# Side-chain replacements in a minibinder against a Streptomyces AraC family regulator

The starting design was a 63-residue minibinder, two helices with a short strand between them, set against an AraC family transcriptional regulator from Streptomyces, or possibly one domain of it. Every structure and outcome here came from computer modelling, and none was measured.

Target sequence: MFDSPDLDLAPYGDIDMTKYVRRSYCSWNDAGQSLLVQCFAHARQVENLLLPGTSDLHLVLCTAGRAVMHVGSEGSSTRRRWTAGRLELMVPGRSTARSYVAASALSTVQVHPRTPS

Starting binder: MEELFKELGKIIRKIIKIYRKILKKNKGSAVVDIFSIEEKSEESKKIVIKFVELLSKILKNSN

In silico complex, binder last:
Amino acid sequence: MFDSPDLDLAPYGDIDMTKYVRRSYCSWNDAGQSLLVQCFAHARQVENLLLPGTSDLHLVLCTAGRAVMHVGSEGSSTRRRWTAGRLELMVPGRSTARSYVAASALSTVQVHPRTPS
Amino acid sequence: MEELFKELGKIIRKIIKIYRKILKKNKGSAVVDIFSIEEKSEESKKIVIKFVELLSKILKNSN
């Protein structure tokens, strides 16, 4: 569920993320809806998963596993290493297409903080 | 649990300051590596470590 009056998560509303991740934690019940913290176990292989850009910051911490992530955005592509302890920030308003084959079971903690206003 | 989320908010604001600095060096990128070697400050490393510690505490208390 990605519907919140405090966060711009509507772009995720049309994506069936259950094909790509399994969620084990969500902070909605433990905190206000202005700070979303989620834990995910990721599928071992993903091709061209579109992650839509949102207007809020999106932080991703890899907590277990190893993968080389191919990240495509606006005519460019980069390779990024995901290993435990790696913290990434997705730039607000930028959508990415992600592809990877994980060397071991991959998990993350992902945080969407509310922009003050 | 409420205090943990309050502390997490404080750390996130500090991470935003780091993000703005890194963004100047990575114009055009859709993703920024906050742990990158480009970050020279021990203060910035400490902030990221604290962020990870707070997340770990929240997860322990959530289940």

Binder residues A30, V32 and I34 made backbone hydrogen bonds to target V91, L89 and L87, and binder D33 formed a salt bridge with target R86. The first helix lay across target L35, L57 and P113, and the second covered Y25, L61 and V109. Each step modified the parent sequence, the best design up to that point, and was compared with it.

## Step 1: G9M and S62L

With G9M and S62L, the design ranked better. Binder G9, in the first helix, had lacked a stable contact, whereas methionine reached target W28, Q33 and L35, plausibly filling empty space. At the end of the second helix, position 62 exchanged target Y25 for C26. Binder E2 and F5 also picked up target W28. Both replacements were carried forward, their separate contributions unknown.

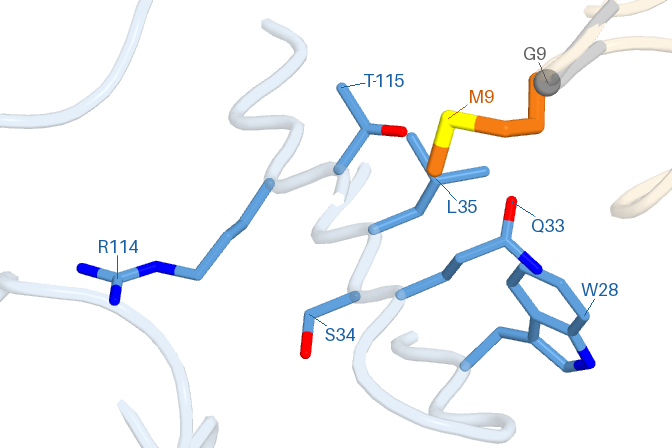
G9M near target W28, Q33 and L35, with the old side chain gray, the new one orange and target residues blue. The close-ups each come from a single predicted structure, whose polar contacts are dashed; the description keeps to bonds found in a majority of the models.

## Step 2: F35P and L59M

The modelled interface deteriorated with F35P and L59M. Binder F35, in the loop after the strand, had rested against target R86, which the smaller proline only grazed. In the second helix, M59 kept target V109 but traded C39 for T63. Reduced loop packing may have contributed, though the methionine could also have been responsible.

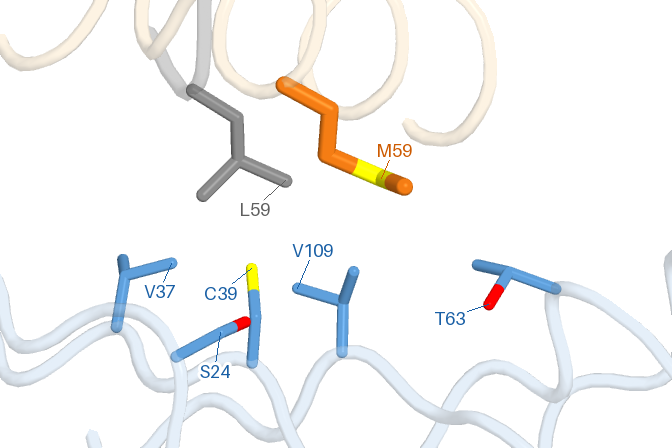
L59M beside target C39, T63 and V109.

## Step 3: S36T and L59A

S36T with L59A left the ranking about the same, and the parent sequence stayed. Binder loop residue 36 went from no lasting contact to brushing target R86. Alanine at binder 59 gave up most of the leucine's contact with target C39 and V109, suggesting that this packing was not essential.

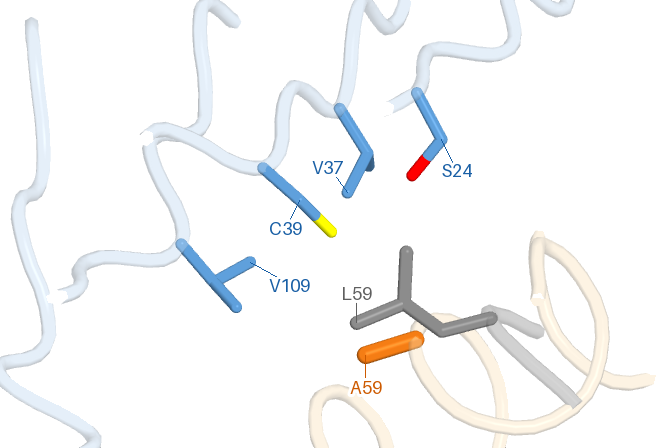
L59A with target C39 and V109.

## Step 4: F5Y and L55T

Combining F5Y and L55T made little difference to the modelled interface, and neither was kept. In the first helix, tyrosine preserved the ring's contacts with target C26, W28 and L35. In the second, threonine held target V37 and V109 but lost V111. Binder F51 picked up V111 and L61, perhaps compensating.

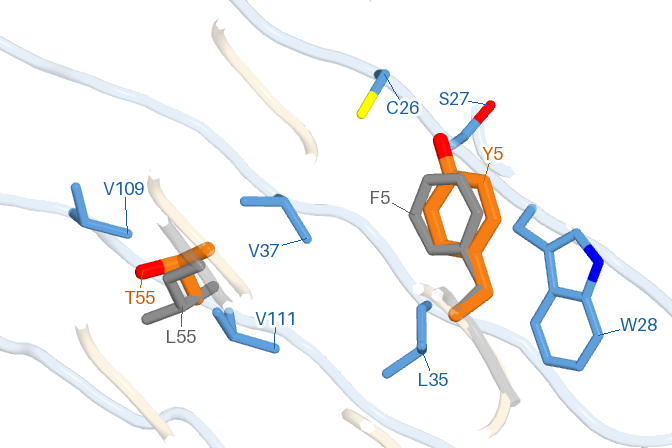
F5Y and L55T among target C26, W28, L35, V37, V109 and V111.

## Step 5: I12L and V31R

The design carrying I12L and V31R ranked worse. Leucine in the first helix added target L35 and V111 to the isoleucine's L59 and P113. On the strand, however, binder V31 had lain against target R80 and E88, and arginine found no stable partner, possibly repelled by R80. The binder moved, losing the backbone hydrogen bonds from its residues 28–30 to target R94 and V91.

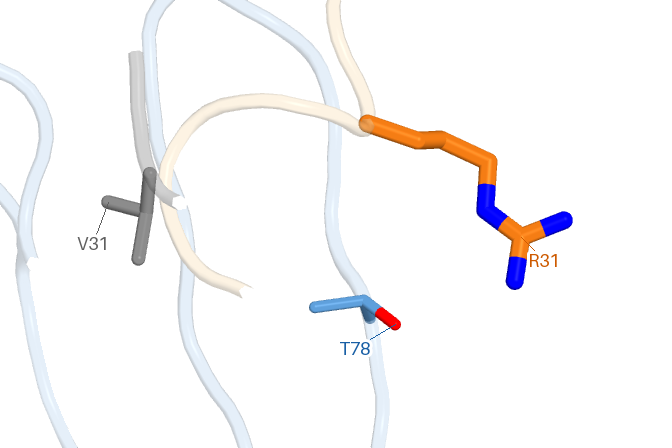
V31R near target T78, with the old binder laid onto the new pose.

## Step 6: M9E and F35D

M9E and F35D together made the modelled interface deteriorate. Glutamate at binder 9 left target W28 and L35 and scarcely reached Q33. Aspartate at binder 35 stayed against target R86 and added a salt bridge. That charge pair may not have repaid the loss of the methionine's hydrophobic packing.

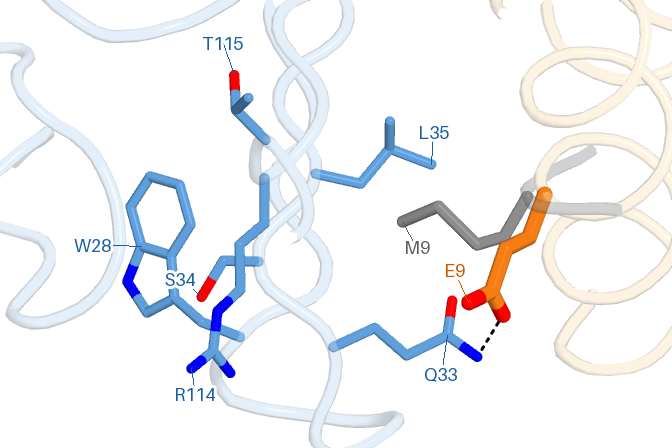
M9E near target W28, Q33 and L35.

## Step 7: M9R and V31K

With M9R and V31K, the design ranked worse. Binder R9 kept target L35 and hydrogen-bonded to the backbone of A31, but lost W28 and Q33. Lysine at binder 31 lost target R80 and E88, and the binder settled differently. Both long, positive residues tried there had now accompanied displacement, suggesting that compact valine suited the site better.

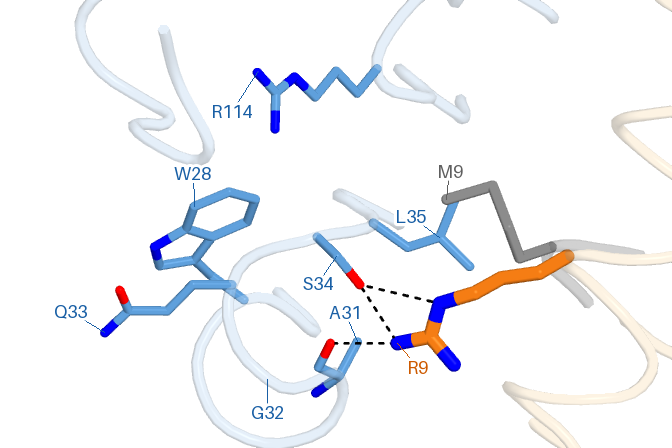
M9R beside target W28, A31 and L35.

## Step 8: Y19L and S36E

The modelled interface improved with Y19L and S36E, and both entered the parent sequence. Leucine in the first helix kept the tyrosine's contacts with target L57 and L89 and added L59, probably fitting this all-leucine patch more closely. Binder E36 only brushed target R86, but put a complementary charge where serine had made no regular contact. Either could have driven the gain.

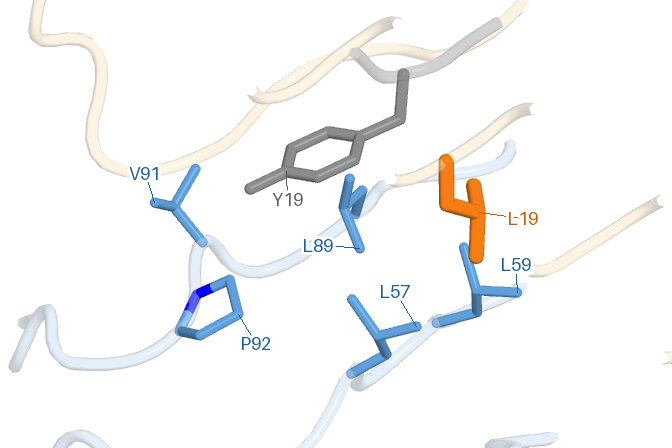
Y19L against target L57, L59 and L89.

## Step 9: V32I and F51E

After V32I and F51E, the design ranked far worse. Binder V32 had paired its backbone with target L89, and F51, in the second helix, had covered target L59 and V111. The variant could not be placed reliably, so its contacts were unknown. Putting a charge against hydrophobic residues seems the likelier cause, although isoleucine might have crowded the strand.

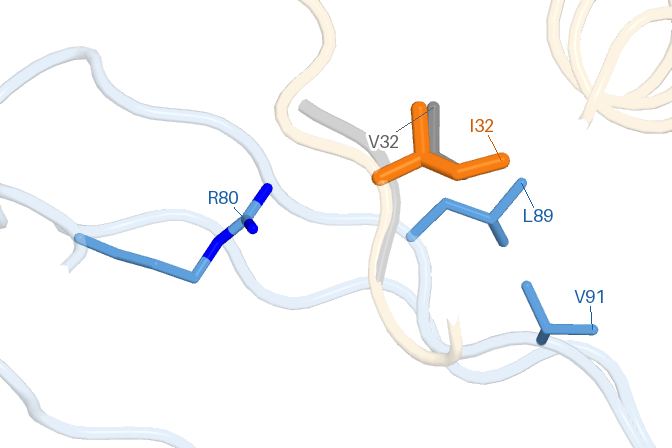
V32I with target R80, L89 and V91.

## Step 10: S29D and F35G

The pair S29D and F35G ranked worse. In the loop before the strand, aspartate lost the backbone hydrogen bond from binder S29 to target R94, and made only glancing contact with R94 and V91 despite its complementary charge. Glycine removed the ring of binder F35, which now lay against target L87. Either loss could have mattered.

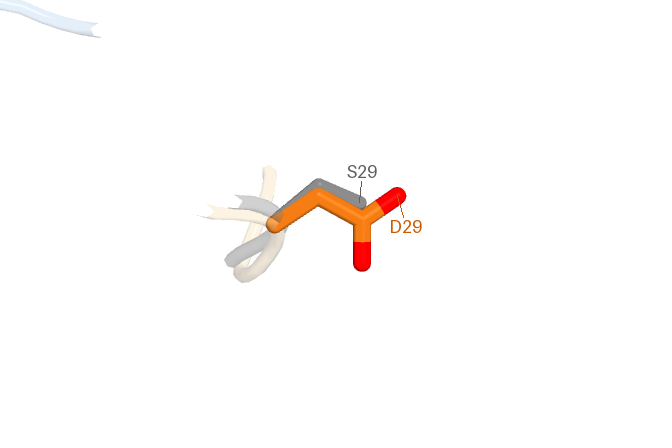
S29D, with no target residue close enough to be drawn.

## Step 11: F5L

F5L alone improved the modelled interface and was carried forward. Binder F5 had touched target Y25, S27, A31, L35 and V37, while leucine sat against S27, D30 and A31. Binder M1 and I58 both gained contact with target Y25, so the smaller side chain may have let the two helices close around that tyrosine.

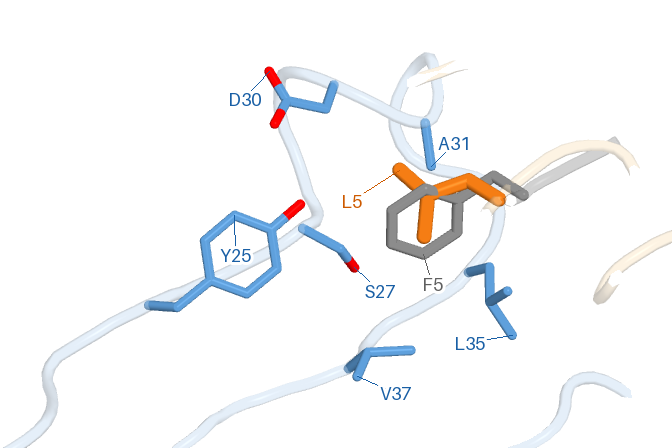
F5L among target Y25, S27, D30, A31, L35 and V37.

## Step 12: S41D and L55I

With S41D and L55I, the modelled interface deteriorated. Binder loop residue 41 stayed clear of the target in both forms. Isoleucine at binder 55 kept target L61 and V109 but lost V111, and binder I58 left target Y25. Losing V111 was an incomplete explanation, since threonine had done so without an overall penalty in an earlier parent sequence.

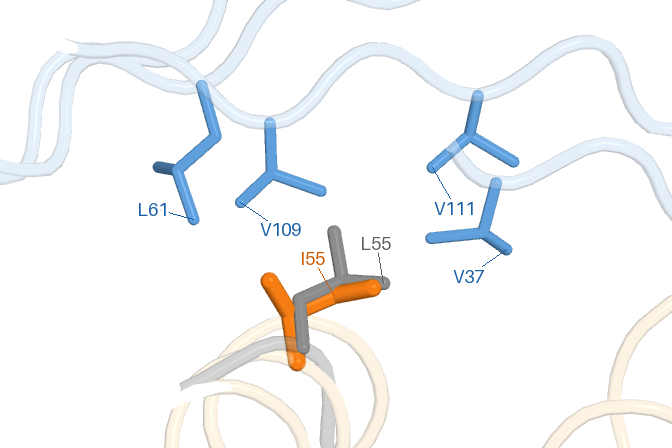
L55I near target L61, V109 and V111.

## Step 13: L8V and L23Y

L8V and L23Y, both in the first helix, gave a design that ranked worse. Valine retained the contact with target L35. Tyrosine kept target V91 and P92 but lost L89, and binder G28 lost its hydrogen bond to target R94. The ring may have fitted poorly beside the strand pairing, though its effect was not isolated.

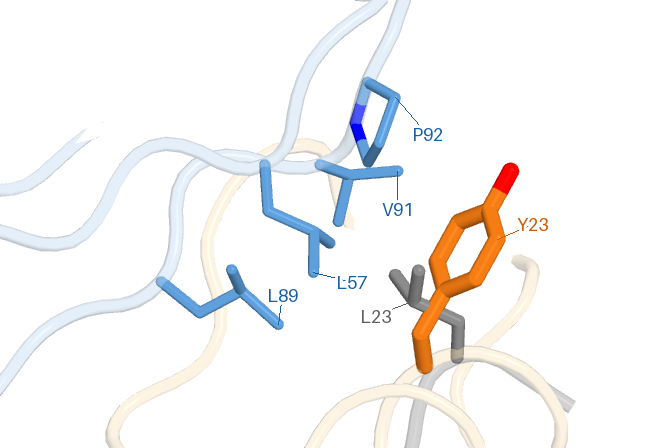
L23Y beside target L89, V91 and P92.

## Step 14: A30N

On its own, A30N ranked worse. Asparagine, just before the binder's strand, preserved the backbone bond to target V91 and the contact with R94, and added hydrogen bonds to S73 and R94. The contacts did not explain the result, though the cost of stripping water from an amide may have outweighed its new bonds.

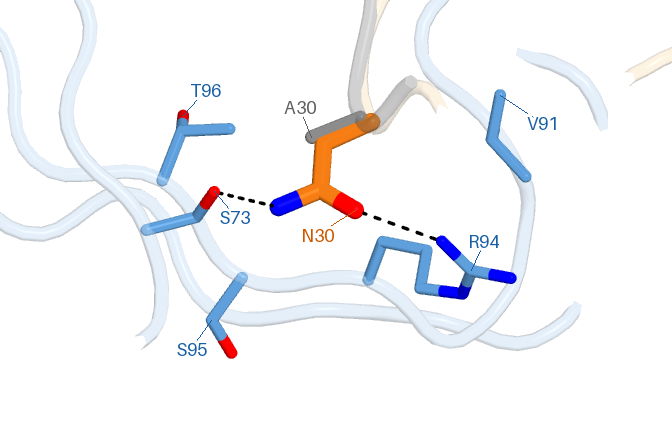
A30N with target S73, V91 and R94.

## Step 15: I34L and L55I

The modelled interface deteriorated when I34L accompanied L55I. Just after the binder's strand, leucine kept the backbone bond to target L87 and the contacts with L87 and L89, adding L59 and E88. Binder I55 again lost target V111, and I58 again left target Y25. That recurrence cast suspicion on L55I, which was never tried alone.

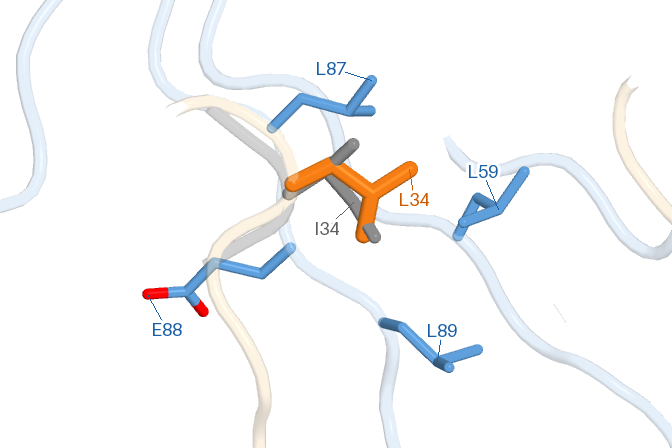
I34L against target L59, L87, E88 and L89.

## Step 16: L23E

The single replacement L23E ranked worse. Binder L23 had covered target L89, V91 and P92, whereas glutamate touched only P92, and binder L19 also lost target L89. A carboxylate was probably a poor match for this nonpolar surface, which neither glutamate nor tyrosine covered as leucine had.

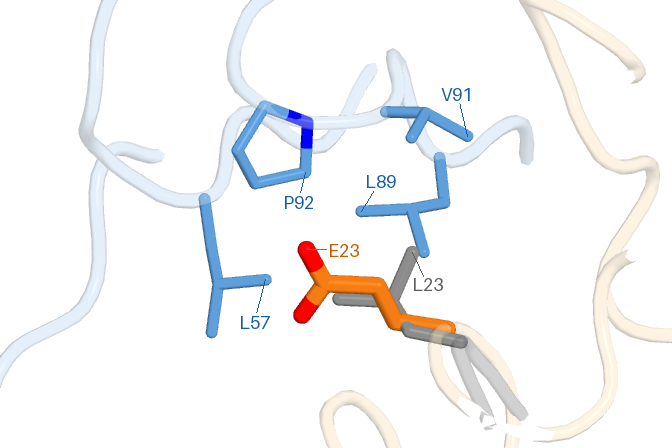
L23E near target L89, V91 and P92.

## The overall best design

The best design came from step 11 and ranked far better than the start. It carried F5L, G9M, Y19L, S36E and S62L. In its confidently predicted interface, binder M9 lay against target L35, L62 against target Y25, and E36 formed a salt bridge with target R86.

Final binder: MEELLKELMKIIRKIIKILRKILKKNKGSAVVDIFEIEEKSEESKKIVIKFVELLSKILKNLN

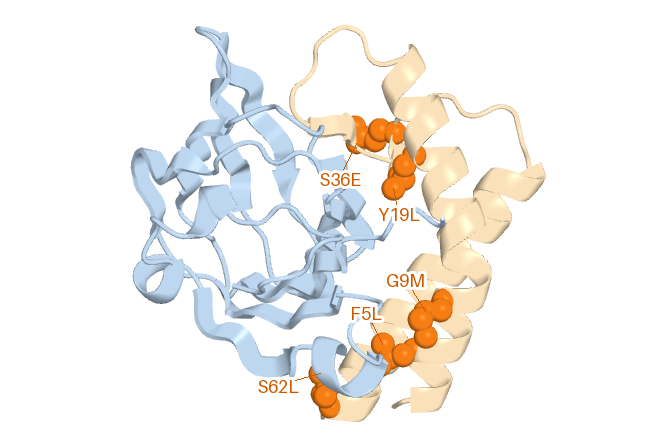
The whole final complex, with the target pale blue, the binder pale orange and side chains that differ from the start as orange spheres.

## What this target wants from a binder

The predictions favored backbone pairing from binder 30, 32 and 34 to target V91, L89 and L87, with small A30, compact V31 and the preceding loop bonded to target R94. Acidic residues at binder 33 and 36 complemented target R86.

On either side, they favored hydrophobic cover: leucines at binder 19 and 23 over the patch around target L89, methionine at 9 against target L35, leucine at 5 beside target A31, and F51 and L55 over target V111 and its neighbors. Binder 59 appeared to tolerate a small side chain.

The predictions disfavored glutamate at binder 23 and asparagine at 30. Less certainly, because these came in pairs, they argued against charges at 9, 31 and 51, isoleucine at 55 and removing the ring at 35. Extra contacts or hydrogen bonds alone did not ensure a better modelled interface.